# Pairing a minibinder with the strand edge of a bacterial tetraphosphatase

An exposed β-strand poses an awkward chemical problem. Its backbone offers hydrogen bonds, but water already satisfies them, so a binder must repay the cost of displacing that water. At this site on a bacterial asymmetrical bis(5'-nucleosyl)-tetraphosphatase, it must also accommodate a mixture of charged, polar and aromatic side chains, with a helix close by.

Target sequence: MPQTKACGFLIVKGNPIESFLLMKHPKRWDLPKGHVDEGETDMQCALRELEEETGISAEDITVDPNFRYQLQYVVNYKKKFGGADTLKTVVYFLARLDKEVELNLTEHGDAQWFAWDPPHEIQEQTINPLLAAVAQHVGRTA

Starting minibinder, 84 residues: HRLPIRLDGKRVEFSPLNQRLLDRRRDEFIAQFRKDHGPNVPFDIEIEPRRLPDGSIAIFMAFYVKNESGERVPVFSGRLILRL

A model of the two together, with the target as the first chain:
């Protein structure tokens, strides 16, 4: 089965967390992410895509080394892979923005800082479970 | 390592294809945890199936390690979506 992997970040402000960044797409919210290039680690990919989509560089953030969220599902890319089912993997890391940064957005045009107030009901498939995992992680409870 | 998977209080029996997918993804999650945290770090894994509104099954997985105080801390989470 063919596989693809994309890596991205949940970027937060505040300690404790006060807000987090989502990217606006025409019909959905997403996180800054993109596909892993040959020879890249997951973290290298996530950092490159963060800068490309938002202008936030590695120097602007502190990565949490103890958080990884991994989503996997099967999709059918009829034209891209000859109609074969494909396993898609998306990896999200967590980082705190340490500096005020003016965002340099891509062609998608917009981003928004959301107030941190779990549980969130933004997007069931991709956003809500990630934010719940972050809430458990920073709360340090079993 | 093989705990029964329960959905709505009942044991779930997946198709052979879905069972192989589940087993392989679990092994890959474990391998990734070992890469991130070391081959000898003790961990607990919790696996929780949930039914999604579209009828698919989400298999939530969370890996826990103990901190210096002995408390469980979730360090790697994820989910696998299985279509039925």
């Amino acid at each position: 089965m063919p596989q693809t992997k994309a890596c991205g970040f949940l970027i937060v402000k505040g300690n404790p967390i006060e807000s987090f960044l989502l990217m606006k797409h025409p019909k959905r919210w997403d996180l800054p992410k993109g596909h892993v290039d040959e020879g890249e680690t997951d973290m290298q990919c996530a950092l490159r895509e963060l800068e490309e989509e938002t202008g936030i560089s590695a120097e602007d953030i502190t990565v949490d080394p103890n958080f990884r969220y991994q989503l996997q599902y099967v999709v059918n890319y009829k034209k891209k892979f000859g109609g074969a089912d494909t396993l898609k993997t998306v990896v999200y890391f967590l980082a705190r923005l340490d500096k005020e940064v003016e965002l340099n957005l891509t062609e998608h045009g917009d981003a928004q800082w959301f107030a941190w107030d779990p549980p969130h009901e933004i997007q069931e498939q991709t956003i809500n479970p990630l934010l719940a995992a972050v809430a458990q992680h920073v709360g340090r409870t079993a | 390592h093989r705990l029964p998977i329960r959905l709505d209080g009942k044991r779930v029996e997946f198709s052979p294809l879905n069972q192989r997918l589940l087993d392989r993804r679990r092994d890959e999650f474990i391998a990734q945890f070992r890469k991130d945290h070391g081959p000898n770090v003790p961990f607990d894994i919790e696996i929780e199936p949930r039914r999604l509104p579209d009828g698919s099954i989400a298999i939530f997985m969370a890996f826990y390690v103990k901190n210096e105080s002995g408390e469980r801390v979730p360090v790697f989470s994820g989910r696998l979506i299985l279509r039925l």

All structures and binding effects described here are computed predictions, not measurements.

The binder's third strand pairs with the backbone of target Arg68, Gln70 and Gln72, while its first helix lies over their side chains. Each round edits the best design so far, called the parent.

## Round 1: V75Y

What happens when Val75, in the binder's third strand, becomes tyrosine? The variant ranks far worse. Valine rests against target Asn66 and makes a backbone hydrogen bond with target Arg68, whereas the variant has no reliable placement. The aromatic ring may be too large for this spot.

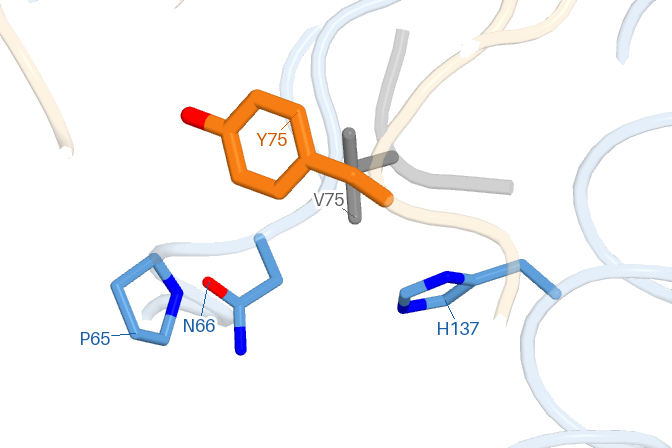
V75Y beside target Pro65, Asn66 and His137, with the old side chain gray, the new one orange and target residues blue. These views use one predicted model apiece and draw its polar contacts as dashes; a bond that most other predictions lack is treated as absent in the text.

## Round 2: S77G

How does glycine fare in place of Ser77, further along that strand? The predicted effect is strongly negative. Serine's backbone pairs with target Arg68 and Gln70, but with glycine the binding geometry becomes uncertain. Glycine could form the same bonds, so its flexibility or missing side chain is the likely problem.

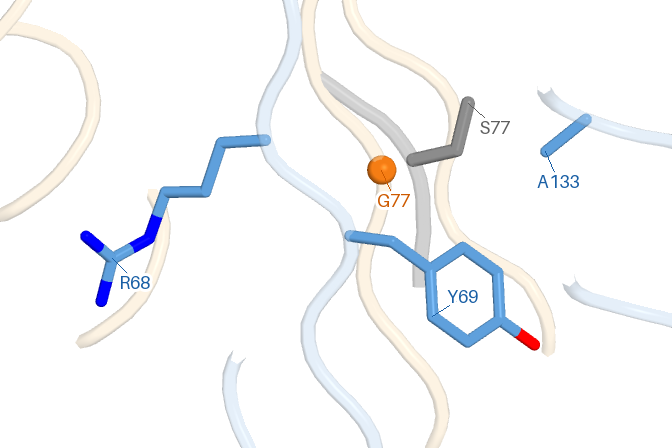
S77G laid onto the parent's pose, near target Arg68, Tyr69 and Ala133.

## Round 3: V73L and G78Q

What if two third-strand residues grow together, Val73 to leucine and Gly78 to glutamine? The modelled interface deteriorates sharply. In the parent, Val73 grazes target His137, and Gly78 grazes target Tyr69 and Gln70. No convincing complex emerges for the variant. Crowding is plausible, though either edit could be responsible.

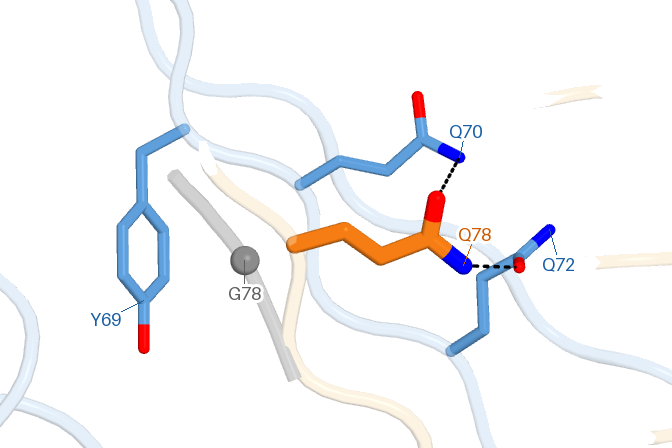
G78Q with target Tyr69, Gln70 and Gln72.

## Round 4: S77A

What does replacing binder Ser77 with alanine do? It is predicted to stabilize the complex, and S77A is carried forward. The backbone bonds to target Arg68 and Gln70 remain, and the methyl group now sits against target Tyr69. A small nonpolar group probably suits that ring better than a hydroxyl that must shed water. Elsewhere, binder Asn67 gains a hydrogen bond to the backbone of target Arg140.

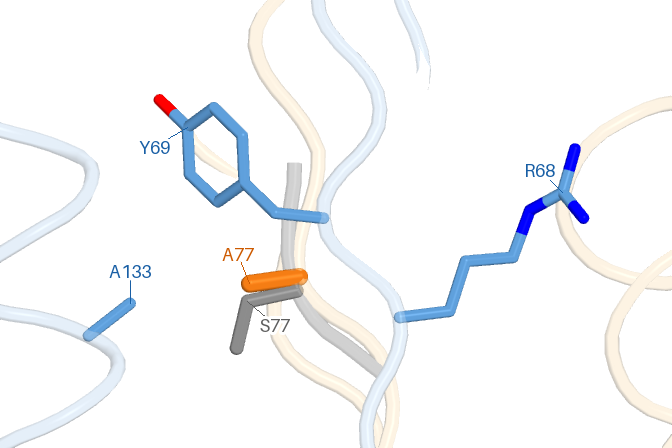
S77A with target Arg68, Tyr69 and Ala133.

## Round 5: G78S

And serine in place of the neighbouring Gly78? This variant is expected to be a weaker binder. Serine presses against target Gln70, which glycine only brushes, but binder Phe29 loses its own contact with that glutamine. Even a small side chain here may disturb how the helix meets the target.

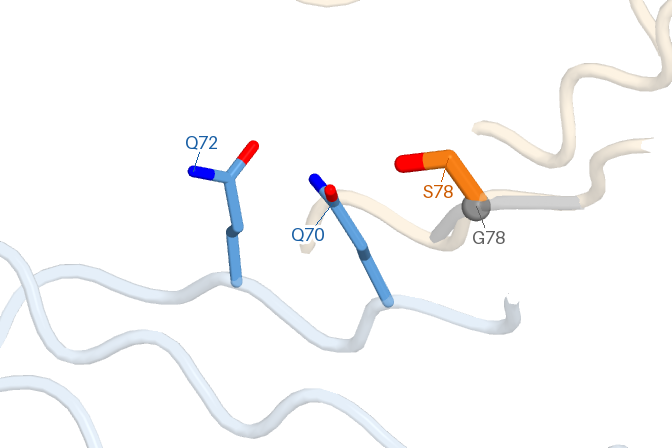
G78S with target Gln70 and Gln72.

## Round 6: F29L and F76E

What follows when the binder's helical Phe29 becomes leucine and its strand residue Phe76 becomes glutamate? The pair ranks far worse. In the parent, Phe29 covers target Gln70 and Gln72, and Phe76 covers target Arg68 and Gln70. The variant cannot be placed with confidence. Losing both rings may remove too much packing, although the new charge could also matter.

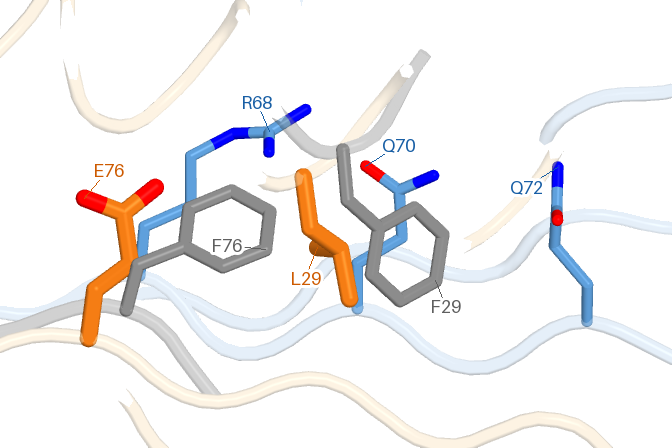
F29L and F76E with target Arg68, Gln70 and Gln72.

## Round 7: Q32E

How does the binder's helix respond when Gln32 becomes glutamate? The edit is predicted to destabilize the complex severely. Glutamine lies against target Arg68, so an acid might seem a natural partner, yet no dependable pose results. The contacts do not explain why, though a carboxylate is costlier to bury than an amide.

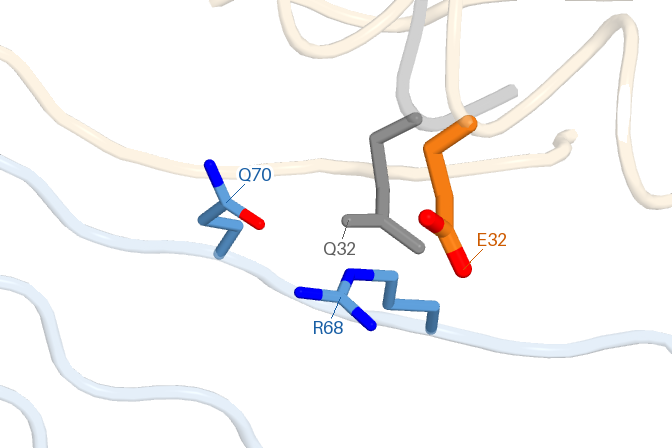
Q32E superimposed on the parent's pose, with target Arg68 and Gln70.

## Round 8: D36W

What about tryptophan for Asp36, a helical turn further on? The predicted effect is large and negative. Aspartate only skims target Arg68, and the tryptophan variant has no well-defined position on the target. There may simply be no room for an indole ring.

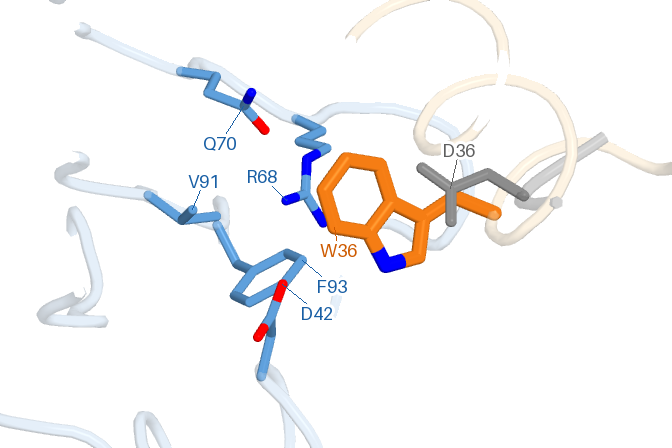
D36W laid onto the parent's pose, with target Asp42, Arg68, Gln70, Val91 and Phe93.

## Round 9: L21M

Does exchanging Leu21 for methionine in the same helix matter? The ranking is essentially unchanged, so the parent stays. Methionine settles against target Val74, which leucine hardly reaches, while a backbone hydrogen bond from binder Arg72 to target Arg140 disappears. The gain and loss may offset each other.

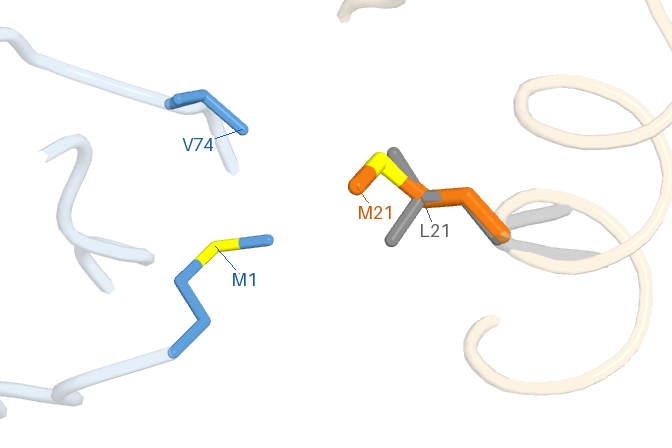
L21M with target Met1 and Val74.

## Round 10: P74W and A77D

What comes of changing Pro74 to tryptophan and Ala77 to aspartate in the pairing strand? The modelled interface deteriorates greatly. Proline nestles against target Gln136 and His137, with a backbone hydrogen bond to the latter, and alanine meets target Tyr69. The variant yields no trustworthy arrangement. Bulk against the target helix or charge beside the tyrosine could each account for this.

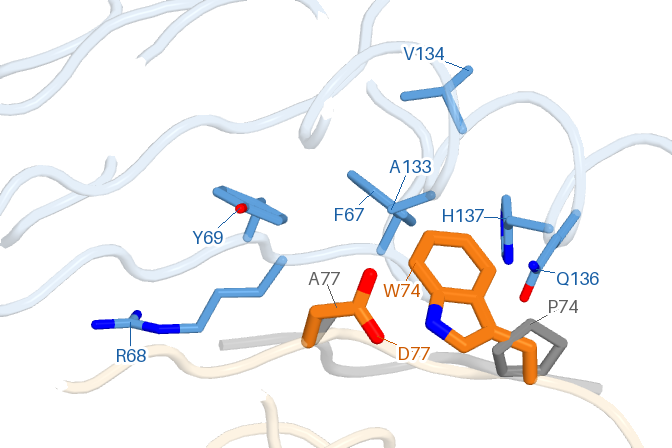
P74W and A77D overlaid on the parent's pose, with target residues including Tyr69, Ala133, Gln136 and His137.

## Round 11: R25F and F76Q

Suppose Arg25 in the binder's helix becomes phenylalanine while Phe76 in its strand becomes glutamine? This design ranks far better and becomes the parent. Arg25 touches target Leu87, whereas Phe25 lies across target Gln70 and Gln72. Gln76 keeps only a glancing contact with target Arg68, giving up the old ring's packing there and on Gln70.

Other contacts shift too. Binder Leu17 and Leu21 meet target Met1 and Leu87, respectively, and binder Arg24 hydrogen-bonds to target Gln3. Binder Phe29 leaves both target glutamines, and binder Ile81 leaves target Tyr73. A flat ring at 25 may cover the glutamine amides particularly well, but neither edit is tested alone, so the credit belongs to the pair.

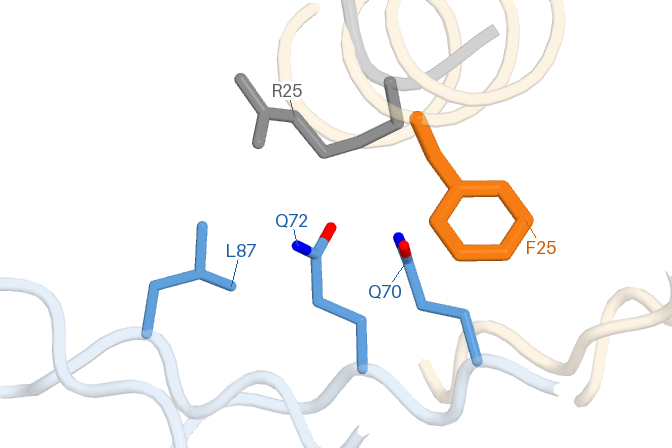
R25F with target Gln70, Gln72 and Leu87.

## Round 12: Y64F

What is the effect of turning Tyr64, in the binder's second strand, into phenylalanine? The predicted effect is neutral, and tyrosine is retained. Removing the hydroxyl removes a hydrogen bond to target Gln136, leaving only a faint contact. Binder Asp54 and Val73 also lose contacts with target Gln125 and His137, respectively. These interactions appear to contribute little overall.

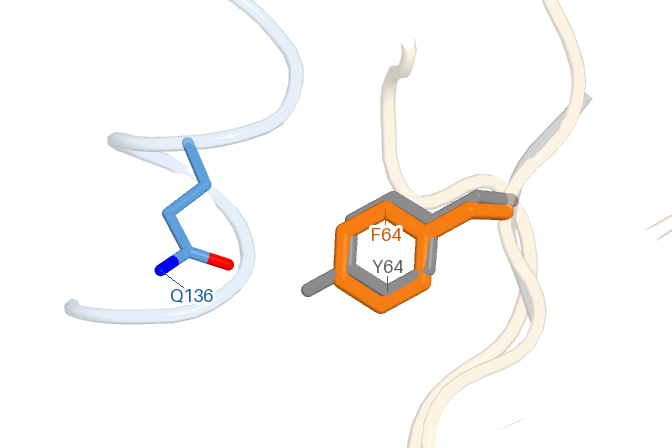
Y64F with target Gln136.

## Round 13: R79L

How does leucine compare with Arg79 in the binder's third strand? The two rank about equally, so arginine stays. Leucine preserves the backbone bonds to target Gln70 and Gln72 and the packing against target Leu71 and Pro129. It gives up a salt bridge and a hydrogen bond to target Glu124, suggesting that arginine's hydrocarbon stem matters more than its charged tip.

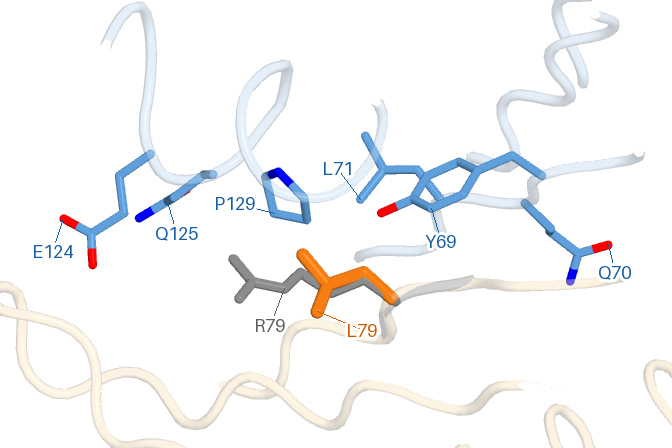
R79L with target Tyr69, Gln70, Leu71, Glu124, Gln125 and Pro129.

## Round 14: A77G

What happens when binder Ala77 becomes glycine? A much weaker binder is expected. The backbone bonds to target Arg68 and Gln70 survive, but the contact with target Tyr69 goes. Binder Gln32, Arg50 and Leu52 also lose interactions, while binder Arg79 gains some with target Gln125. As round 2 also suggests, this position seems to need a side chain to fill space or steady the strand.

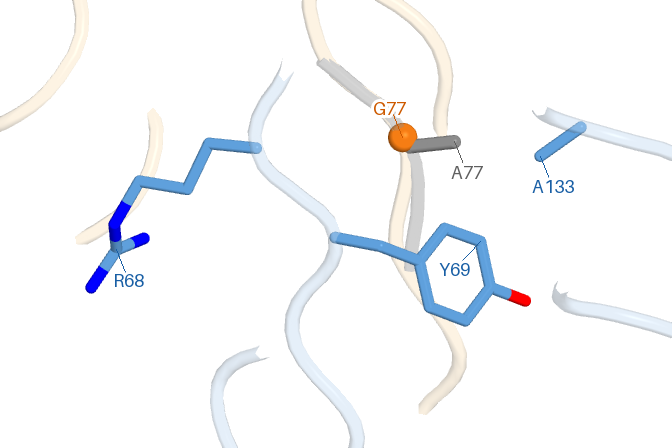
A77G with target Arg68, Tyr69 and Ala133.

## Round 15: R50Y

Where does tyrosine in place of Arg50, in the binder's first strand, leave the design? It ranks about level with the parent, which is kept. Arginine's salt bridge to target Glu124 is lost, tyrosine finds no lasting partner, and binder Ile81 parts from target Gln125. Water may compensate for much of the lost ion pair.

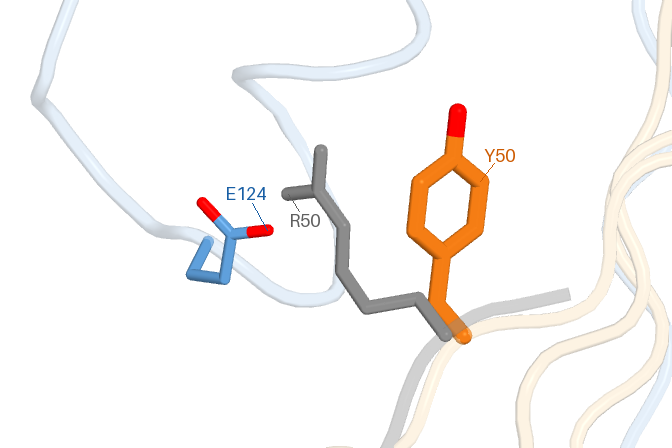
R50Y with target Glu124.

## Round 16: F29L

What does leucine do in place of the binder's helical Phe29, this time as a single edit? The modelled interface improves, and the edit is kept. Phe29 has no consistent target contact in this parent, whereas leucine reaches target Gln70. Binder His37 and Val75 gain packing against target Asn66, although binder Gln32 loses its hydrogen bond to target Arg68, and binder Leu52 and Asp54 let go of target Gln125.

With Phe25 covering the glutamines, the smaller leucine may fit more comfortably. The outcome of round 6 therefore probably reflects F76E or the different surroundings in that parent.

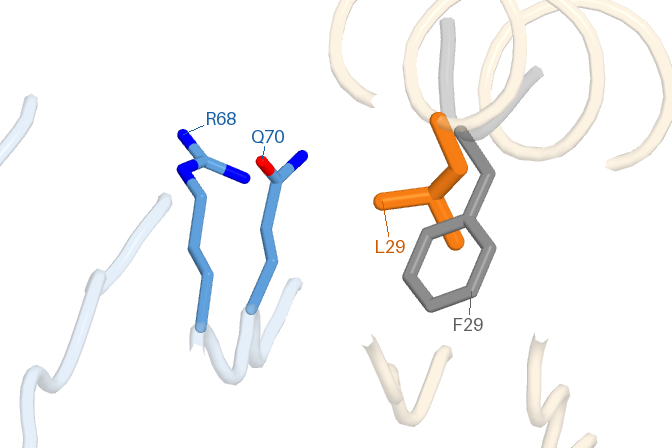
F29L with target Arg68 and Gln70.

## The design with R25F, F29L, F76Q and S77A

The best design in the series carries these four edits. It ranks far better than the start, and its interface is predicted with confidence.

Final sequence: HRLPIRLDGKRVEFSPLNQRLLDRFRDELIAQFRKDHGPNVPFDIEIEPRRLPDGSIAIFMAFYVKNESGERVPVQAGRLILRL

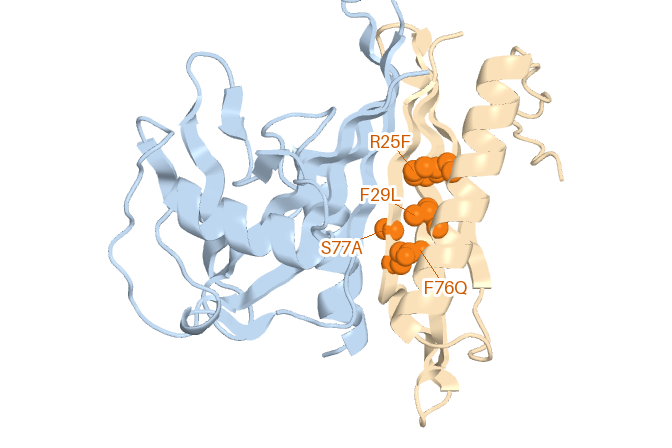
The whole final complex, with the target pale blue, the binder pale orange and side chains that differ from the start as orange spheres.

## What this target wants from a binder

The predictions favor a strand whose backbone, at binder positions 77, 79 and 81, pairs with target Arg68, Gln70 and Gln72. Alanine is the preferred residue among those tried at 77, facing target Tyr69, and glycine is preferred at 78. At 79, either arginine or leucine supplies hydrocarbon for target Leu71 and Pro129. Binder Pro74 and Val75 extend the interface to the target's helix and Asn66.

On the binder's helix, the favored arrangement covers the target's glutamines with phenylalanine at 25 and leucine at 29, accompanied by glutamine at strand position 76. Neutral Gln32 rests against target Arg68.

The models argue against glycine at 77, glutamate at 32 and large aromatic rings at 36 or 75, and less directly against acids at 76 or 77, which appear only in paired edits. Individual polar links to target Glu124 and Gln136 seem dispensable, so backbone pairing and well-sized nonpolar groups deserve the first attention.